# Redesigning a minibinder against a Nitrospirota response regulator

The target is a response regulator from Nitrospirota, possibly a single domain of the full protein.

Target sequence: MKKILIADDEVPIRLLIHSTLESEEYHIIESENGPDTVAKCLEERPDLLILDLMMPGISGEEVCKKVRSDLRTKAIPIIILTGRGKLSENEAKSFDANVYLTKPFSPLELLDCVSKILTRKK

Starting binder: DAKAILKFFLAKIKYLMKQGDFDVDGLYDEIKKFRESVDDDDVRRLARVILKLLDEIRELKKRGDEEDKKEIKSLFENIAFVLEEAIEVAEQ

This is the structural model for those sequences.
């Protein structure tokens, strides 16, 4: 069973993601702020982090940097959700994320991305 | 046909979004019946997502907090977006 951490401070978005990914194959854990997300990455060691860039406390950008800087968590695949249009090339490089999706996102596209990442064995 | 039914649900959601005093129970039951009649796995999954979001709208409405109005609006917007995807899938 794969463990997925959903980090977004908006209840409607977390519910949308959770409902989309509901499966016997996935164990879903949630976080609503940056510091909690970093703590749960270290404690729970999820197989995938779905990360919103706009959270209270430390930003999603800072969360991503912290996750990538720690040997215990740097290999965790990350899907970034952003309310901005396309990320610039420099922004994309700075996050070292596996996938970027814009809000509003397609639930079926998200499900496909998650499945592909988790079945490829990271 | 499934496409026509989904378009009806979308119109209903957009109507409810404009109402200050709304009731989603009837639409919930209709979508549940629709999901039980549909063979397409993607459409069934999208309908399930919509039902979960409608459940949350009902729970927030029961609580009656003014702070929840923005959350309820966001839930309606998510439902409309998911319905639009379901319509596209049903066209295939």
């Amino acid at each position: 069973m794969k463990k997925i951490l959903i980090a977004d401070d908006e209840v409607p978005i977390r519910l949308l993601i959770h409902s989309t990914l509901e499966s016997e194959e996935y164990h879903i854990i949630e976080s609503e702020n940056g510091p909690d997300t970093v703590a749960k990455c270290l404690e729970e060691r999820p197989d995938l982090l779905i990360l919103d860039l706009m959270m209270p406390g430390i930003s999603g950008e800072e969360v991503c940097k912290k996750v990538r800087s720690d040997l215990r968590t740097k290999a965790i695949p990350i899907i970034i959700l952003t309310g901005r249009g396309k990320l610039s090339e420099n922004e994309a490089k700075s996050f070292d994320a596996n996938v970027y999706l814009t809000k509003p996102f397609s639930p079926l596209e998200l499900l496909d991305c998650v499945s592909k990442i988790l079945t490829r064995k990271k | 046909d499934a496409k026509a039914i989904l378009k009806f649900f979308l119109a209903k959601i957009k109507y409810l979004m404009k109402q200050g005093d709304f009731d989603v129970d009837g639409l919930y039951d209709e979508i549940k019946k629709f999901r039980e009649s549909v063979d397409d796995d993607d459409v069934r999954r999208l309908a399930r997502v919509i039902l979960k979001l409608l459940d949350e709208i009902r729970e927030l409405k029961k609580r009656g907090d003014e702070e929840d109005k923005k959350e309820i609006k966001s839930l309606f917007e998510n439902i409309a977006f998911v319905l639009e995807e379901a319509i596209e899938v049903a066209e295939q």

None of these binders was made or tested, so every structure and binding effect described here is a prediction.

## Step 1: Leu75Thr

Leu75, on the binder's fourth helix, rests against the target's Pro12. The Leu75Thr variant is predicted to bind the target worse than the starting binder, which remains the working design.

Threonine keeps no steady contact. Elsewhere, the binder's Arg45 and Arg48 lose their hydrogen bonds to the target backbone, and its Leu53 leaves target Leu16. A short, polar side chain probably cannot cover the proline ring as leucine does.

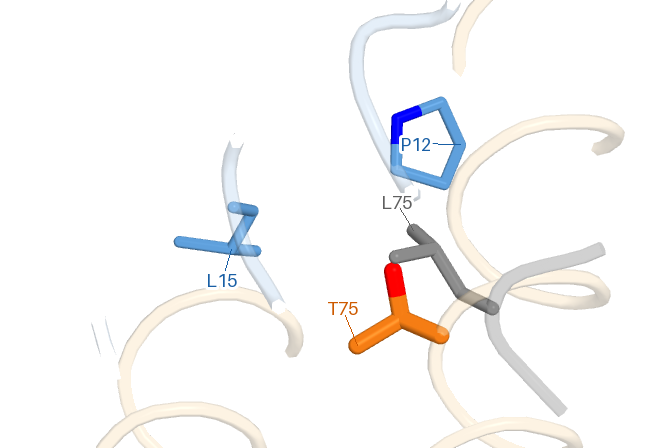
Leu75Thr near target Pro12 and Leu15, with the old side chain in gray, the new one in orange and target residues in blue. Throughout, dashed lines are the polar contacts of just the one model drawn; the text counts only contacts that most of the models share.

## Step 2: Arg45Trp/Glu85Gln

On the binder's third helix, Arg45 hydrogen-bonds to the backbone of target Thr20 and touches Leu111. On the fourth, Glu85 hydrogen-bonds to target Ser106 and lies against it and Leu108. For the Arg45Trp/Glu85Gln variant, predicted affinity falls sharply, and the pair is dropped.

The variant cannot be placed on the target with confidence, so its contacts are unknown. Tryptophan's bulk or the loss of glutamate's charge could be responsible, or both.

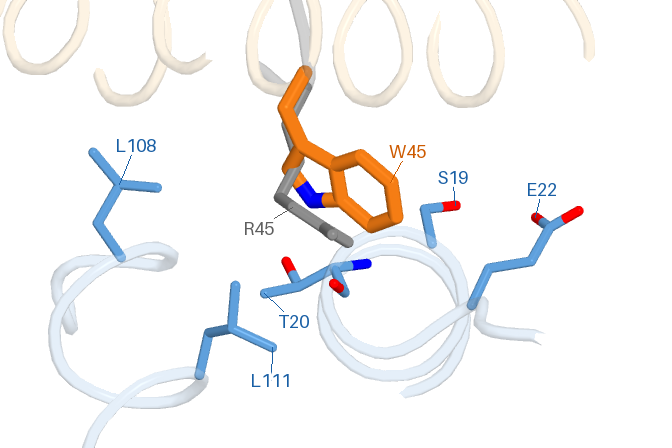
Arg45Trp, laid onto the earlier design's pose, near target Ser19, Thr20, Glu22, Leu108 and Leu111.

## Step 3: Arg45His

Here Arg45, the partner of target Thr20 and Leu111, changes alone. The variant's computed affinity is similar to the working design's, and arginine stays.

Histidine keeps both the backbone hydrogen bond and the contact with Leu111. Arginine's length and full positive charge therefore seem dispensable.

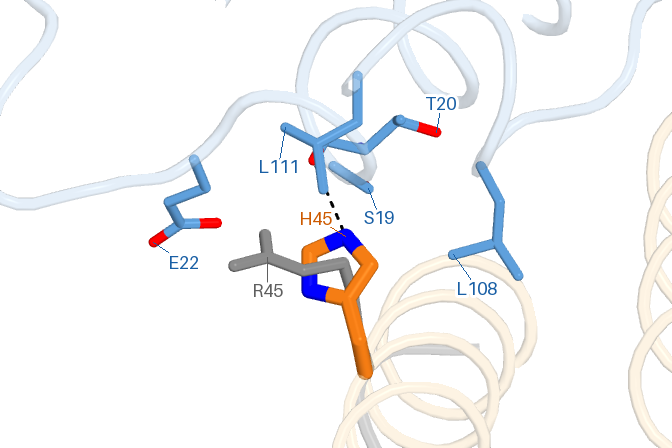
Arg45His with target residues including Thr20 and Leu111.

## Step 4: Asn78Leu

Asn78, on the binder's fourth helix, hydrogen-bonds to the backbone of target Pro12. With Asn78Leu, predicted affinity shows a large improvement, and this variant becomes the working design.

Leucine gives up the hydrogen bond and settles against target Pro12 and Ile13, while the binder's Val49 picks up target Thr20. Covering this hydrophobic patch is probably worth more than the bond, since a polar amide must shed water to sit among nonpolar side chains.

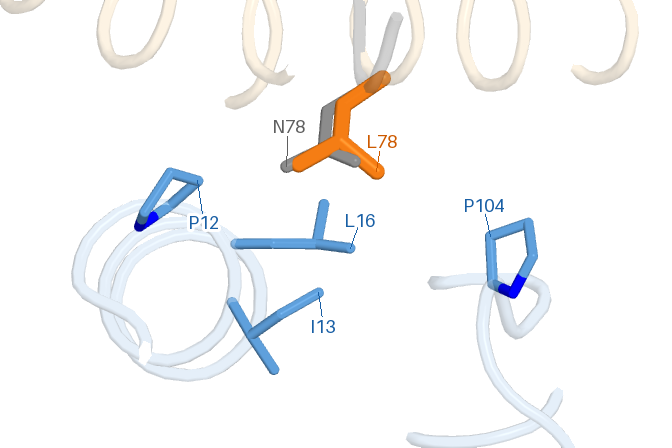
Asn78Leu among target Pro12, Ile13, Leu16 and Pro104.

## Step 5: Glu71Asp/Ser74His

Earlier on the same helix, Glu71 touches target Val11 and Pro12, and Ser74 only grazes Pro12. Carrying Glu71Asp/Ser74His, the binder is expected to bind better, so both substitutions join Leu78 in the working design.

The shorter Asp71 retains only Pro12, while His74 lies against Pro12 and Ile13. The binder's Val49 lets go of target Thr20. The histidine ring may cover more of the hydrophobic patch, and aspartate may keep its charge farther from Val11, but this step cannot divide the credit.

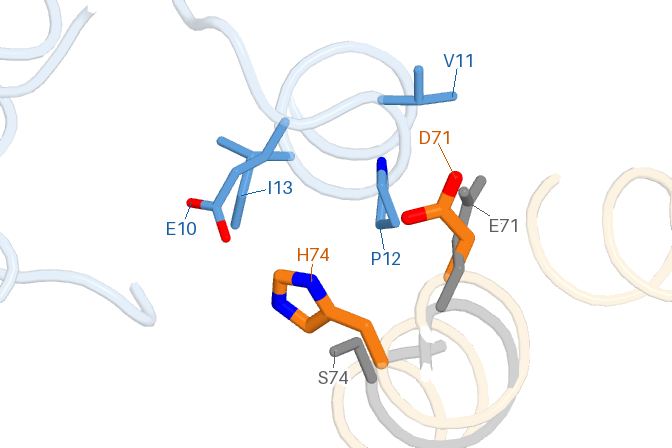
Glu71Asp and Ser74His beside target Glu10, Val11, Pro12 and Ile13.

## Step 6: Asp42Tyr/Arg45Lys

On the binder's third helix, Asp42 touches target Leu108, close to where Arg45 meets Thr20 and Leu111. The Asp42Tyr/Arg45Lys variant is predicted to bind about as well as the working design and is not kept.

Tyr42 still touches Leu108, and Lys45 holds the Thr20 hydrogen bond but loses Leu111. Either both changes matter little or their effects cancel.

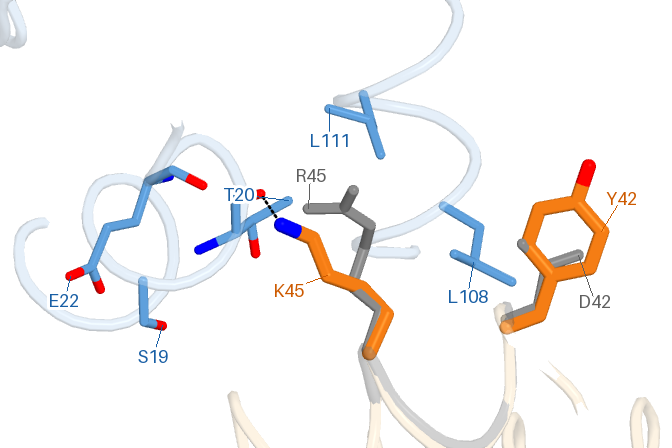
Asp42Tyr and Arg45Lys with target residues including Thr20, Leu108 and Leu111.

## Step 7: Arg63Ile

Arg63 belongs to the binder's third helix and has no lasting contact with the target. For the Arg63Ile variant, modelled affinity holds steady, and arginine remains.

Isoleucine does not engage the target either, which probably explains why trading a charge for a hydrocarbon makes so little difference.

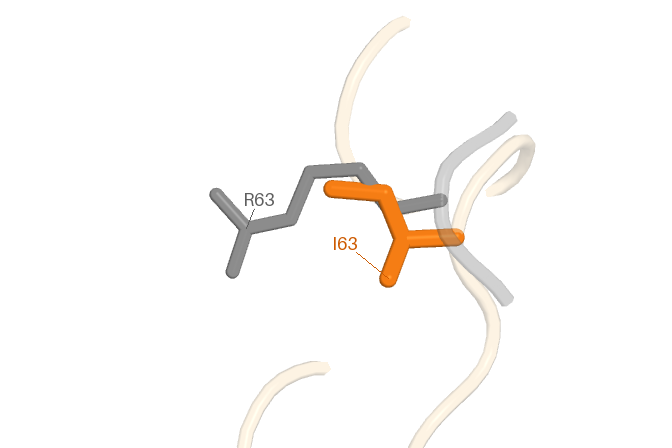
Arg63Ile, with no target residue close enough to be drawn.

## Step 8: Leu53Met

The binder's Leu53 sits against target Leu15 and Leu16. Predicted affinity for Leu53Met is close to that of the working design, which keeps its leucine.

Methionine touches the same leucines, and the binder's Val49 regains target Thr20. A flexible, nonpolar side chain of similar volume appears to fill the space equally well.

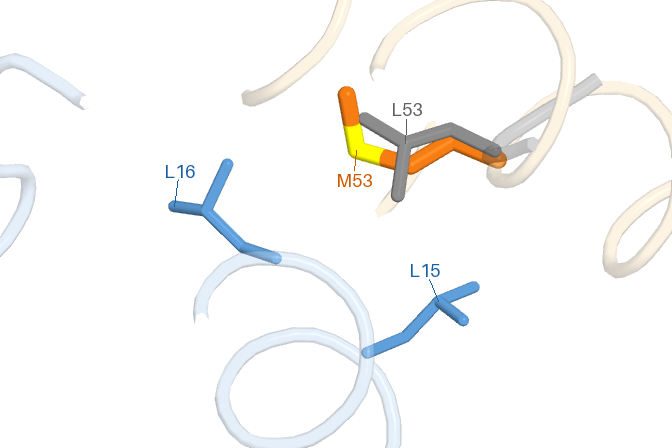
Leu53Met against target Leu15 and Leu16.

## Step 9: Phe81Gly

Phe81, on the binder's fourth helix, lies against Pro104 and Phe105 in a target loop. With Phe81Gly, computed affinity shows no real departure from the working design, and the substitution is left behind.

Glycine makes no steady contact. The binder's Val82 also loses target Pro107, while its Glu85 gains a hydrogen bond to the backbone of target Leu108. That bond may compensate, or the ring may contribute less than its size suggests.

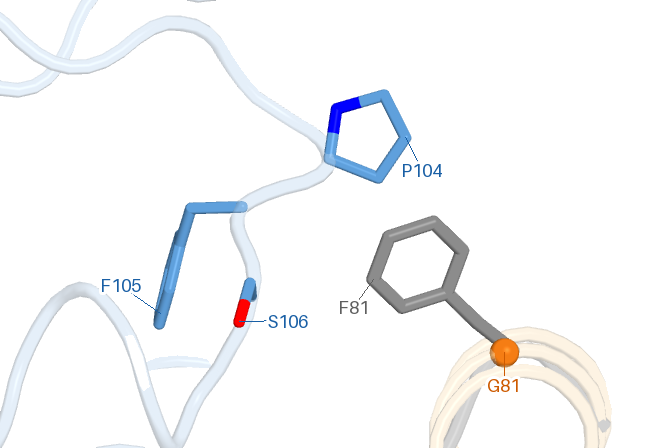
Phe81Gly beside target Pro104, Phe105 and Ser106.

## Step 10: Asp42Lys/Lys52Arg

On the binder's third helix, Asp42 touches target Leu108, while Lys52 rests on Ser19 and forms a salt bridge with Glu22. Carrying Asp42Lys/Lys52Arg, the binder is expected to bind much like the working design, so neither is adopted.

Lys42 keeps Leu108, and Arg52 preserves both the Ser19 contact and the salt bridge. The charge reversal at 42 is plausibly tolerated because its partner is uncharged.

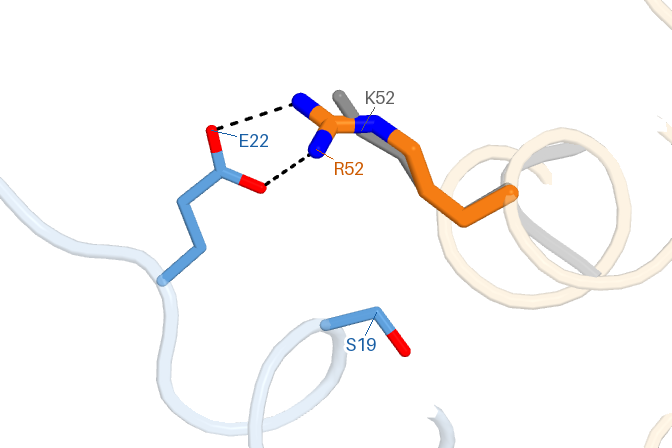
Lys52Arg near target Ser19 and Glu22.

## Step 11: Leu53Tyr

The binder's Leu53, in contact with target Leu15 and Leu16, now becomes aromatic. The Leu53Tyr variant is predicted to bind the target far worse and is discarded.

Tyrosine still touches both leucines and adds hydrogen bonds to the backbone of target Pro12 and Leu16. However, the binder's Asp71 loses Pro12, and its Leu78 loses Ile13 and Leu16, both of which it touches in the working design. The rigid ring probably pushes the fourth helix away from the hydrophobic patch, a cost that flexible methionine avoids and the new bonds do not repay.

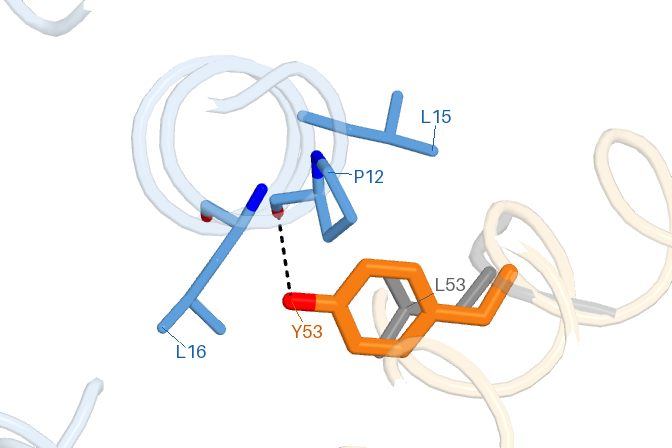
Leu53Tyr with target Pro12, Leu15 and Leu16.

## Step 12: Glu56Leu

Glu56, a turn along from the binder's Leu53, touches target Leu15. For the Glu56Leu variant, predicted affinity is essentially unchanged, and glutamate stays.

Leucine meets the same residue and finds no new partner. The carbon stretch of glutamate may already provide what this contact needs.

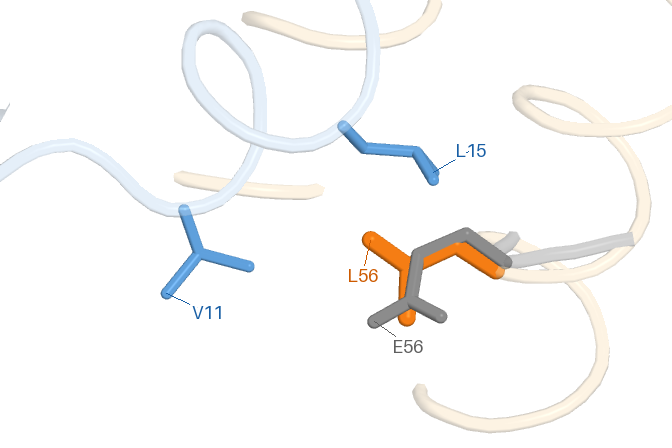
Glu56Leu near target Val11 and Leu15.

## Step 13: Leu75Met

This step returns to the binder's Leu75, which rests on target Pro12. Modelled affinity for Leu75Met is on a par with the working design's, and leucine is retained.

Methionine keeps Pro12, which threonine does not. The binder's Leu53 loses target Leu16 in both variants, so that loss alone is unlikely to explain threonine's decline. Nonpolar reach at 75 seems the more important feature.

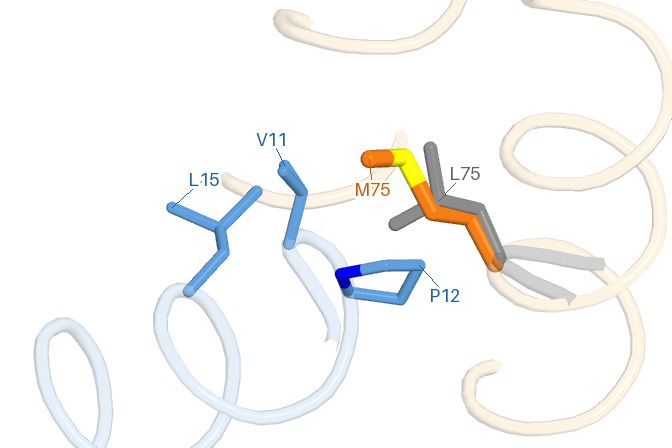
Leu75Met near target Val11, Pro12 and Leu15.

## Step 14: Lys52Ile

The binder's Lys52 touches target Ser19 and pairs its charge with Glu22. With Lys52Ile, computed affinity stays level, and the working design is unchanged.

Isoleucine gives up the salt bridge, keeps Ser19 and adds target Leu15. The added nonpolar contact may offset the loss, or the bridge may be worth little, as is common for ion pairs exposed to water.

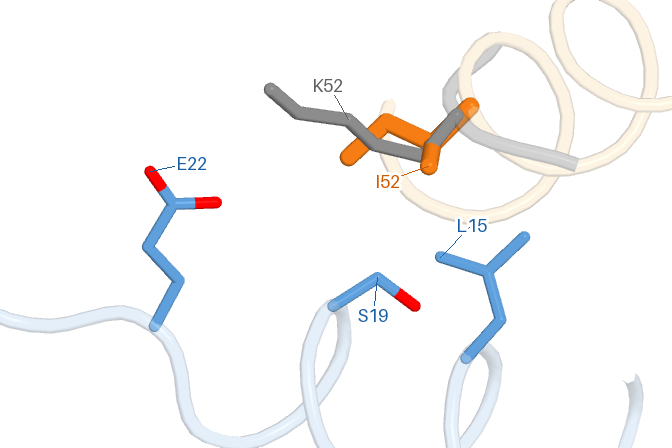
Lys52Ile among target Leu15, Ser19 and Glu22.

## Step 15: His74Tyr

The binder's His74 lies against target Pro12 and Ile13. Carrying His74Tyr, the binder is expected to bind about as well as before, so histidine stays.

Tyrosine covers the same residues. A flat ring probably suits this spot whether or not it has histidine's nitrogens.

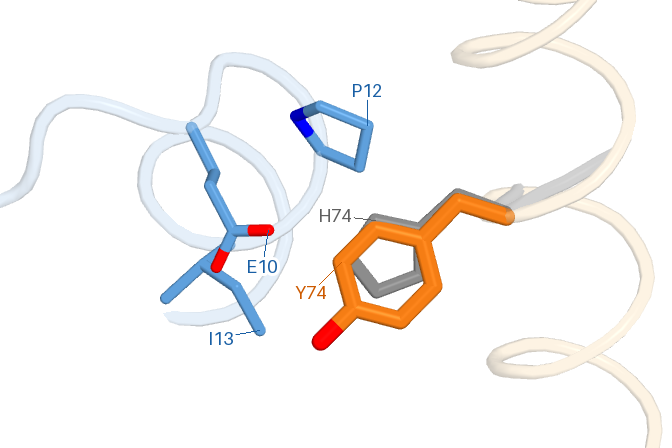
His74Tyr beside target Glu10, Pro12 and Ile13.

## Step 16: Phe81Tyr

This substitution adds a hydroxyl to the binder's Phe81, which touches target Pro104 and Phe105. The Phe81Tyr variant is predicted to match the working design and is not carried forward.

Tyrosine keeps both contacts and hydrogen-bonds to the backbone of Pro104. The bond may simply replace one made with water, leaving little net benefit.

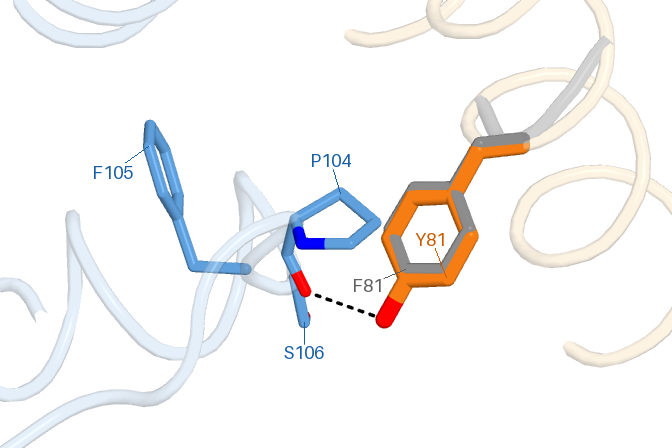
Phe81Tyr beside target Pro104, Phe105 and Ser106.

## Step 17: Asp71Glu/Phe81Ala

On the binder's fourth helix, Asp71 touches target Pro12, and Phe81 meets Pro104 and Phe105. For the Asp71Glu/Phe81Ala variant, predicted affinity declines, and both are set aside.

Glu71 reaches target Val11 again, while Ala81 has no steady contact. As with glycine at 81, the binder's Val82 loses target Pro107 and its Glu85 bonds to the Leu108 backbone. Because glycine is tolerated, suspicion falls on glutamate at 71, though neither substitution is tried alone and the contacts leave the cause unclear.

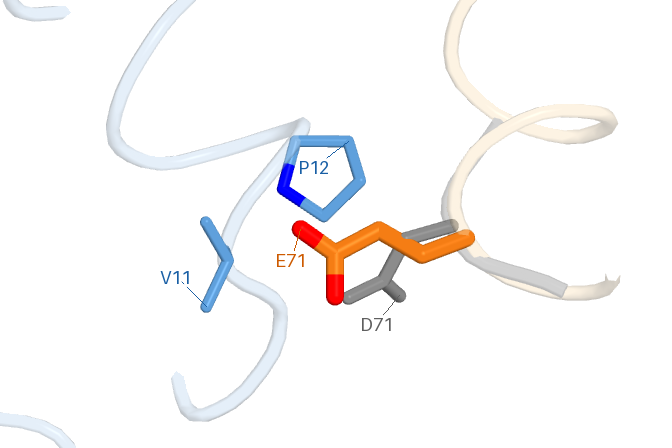
Asp71Glu near target Val11 and Pro12.

## Step 18: Asp42Leu

The binder's Asp42, next to target Leu108, now changes alone. Computed affinity for Asp42Leu is similar to the working design's, and aspartate remains.

Leucine touches Leu108 and nothing more. Perhaps the position is too peripheral for a hydrophobic match to pay off.

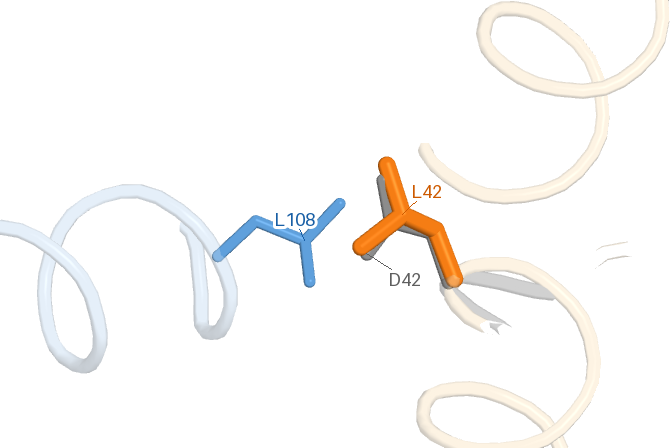
Asp42Leu beside target Leu108.

## The final design: Glu71Asp/Ser74His/Asn78Leu

The best design overall is the one reached in step 5. It is predicted to bind far better than the starting binder, with a confidently modelled interface.

Final binder: DAKAILKFFLAKIKYLMKQGDFDVDGLYDEIKKFRESVDDDDVRRLARVILKLLDEIRELKKRGDEEDKKDIKHLFELIAFVLEEAIEVAEQ

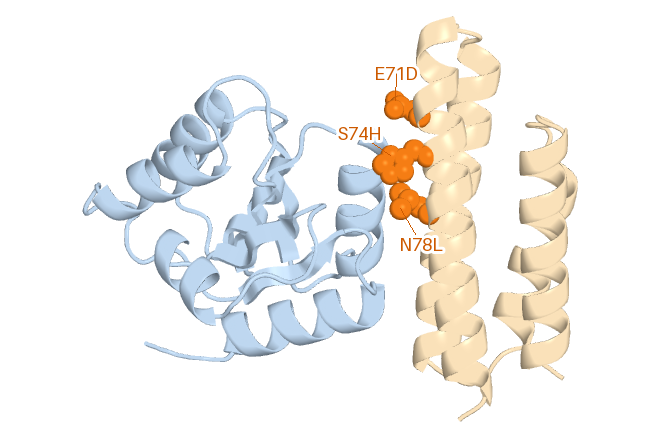
The final complex, with the target in pale blue, the binder in pale orange and the side chains that differ from the start as orange spheres.

## What this target wants from a binder

Above all, the predictions favor nonpolar cover for the target's Pro12, Ile13, Leu15 and Leu16. Leucine at binder position 78 gives the clearest gain. Positions 53 and 75 suit leucine or methionine, and the favored neighbors are aspartate at 71 and a histidine or tyrosine ring at 74, although the gain from 71 and 74 is seen only jointly.

Around that center, the models keep hydrogen bonds from binder positions 45 and 48 to the backbone of target Thr20 and Ser19, and from Glu85 to target Ser106. Arginine, histidine or lysine supplies the bond at 45. The binder's Leu46, Val49 and Val82 add nonpolar contacts, but their importance is untested. Positions 42, 52, 56 and 81 accept varied side chains with no predicted gain.

The predictions argue against a bulky aromatic at 53, a short polar residue at 75, and the pairs Arg45Trp/Glu85Gln and Asp71Glu/Phe81Ala. They favor close hydrophobic packing around target Pro12 and Ile13 over extra hydrogen bonds that disturb it.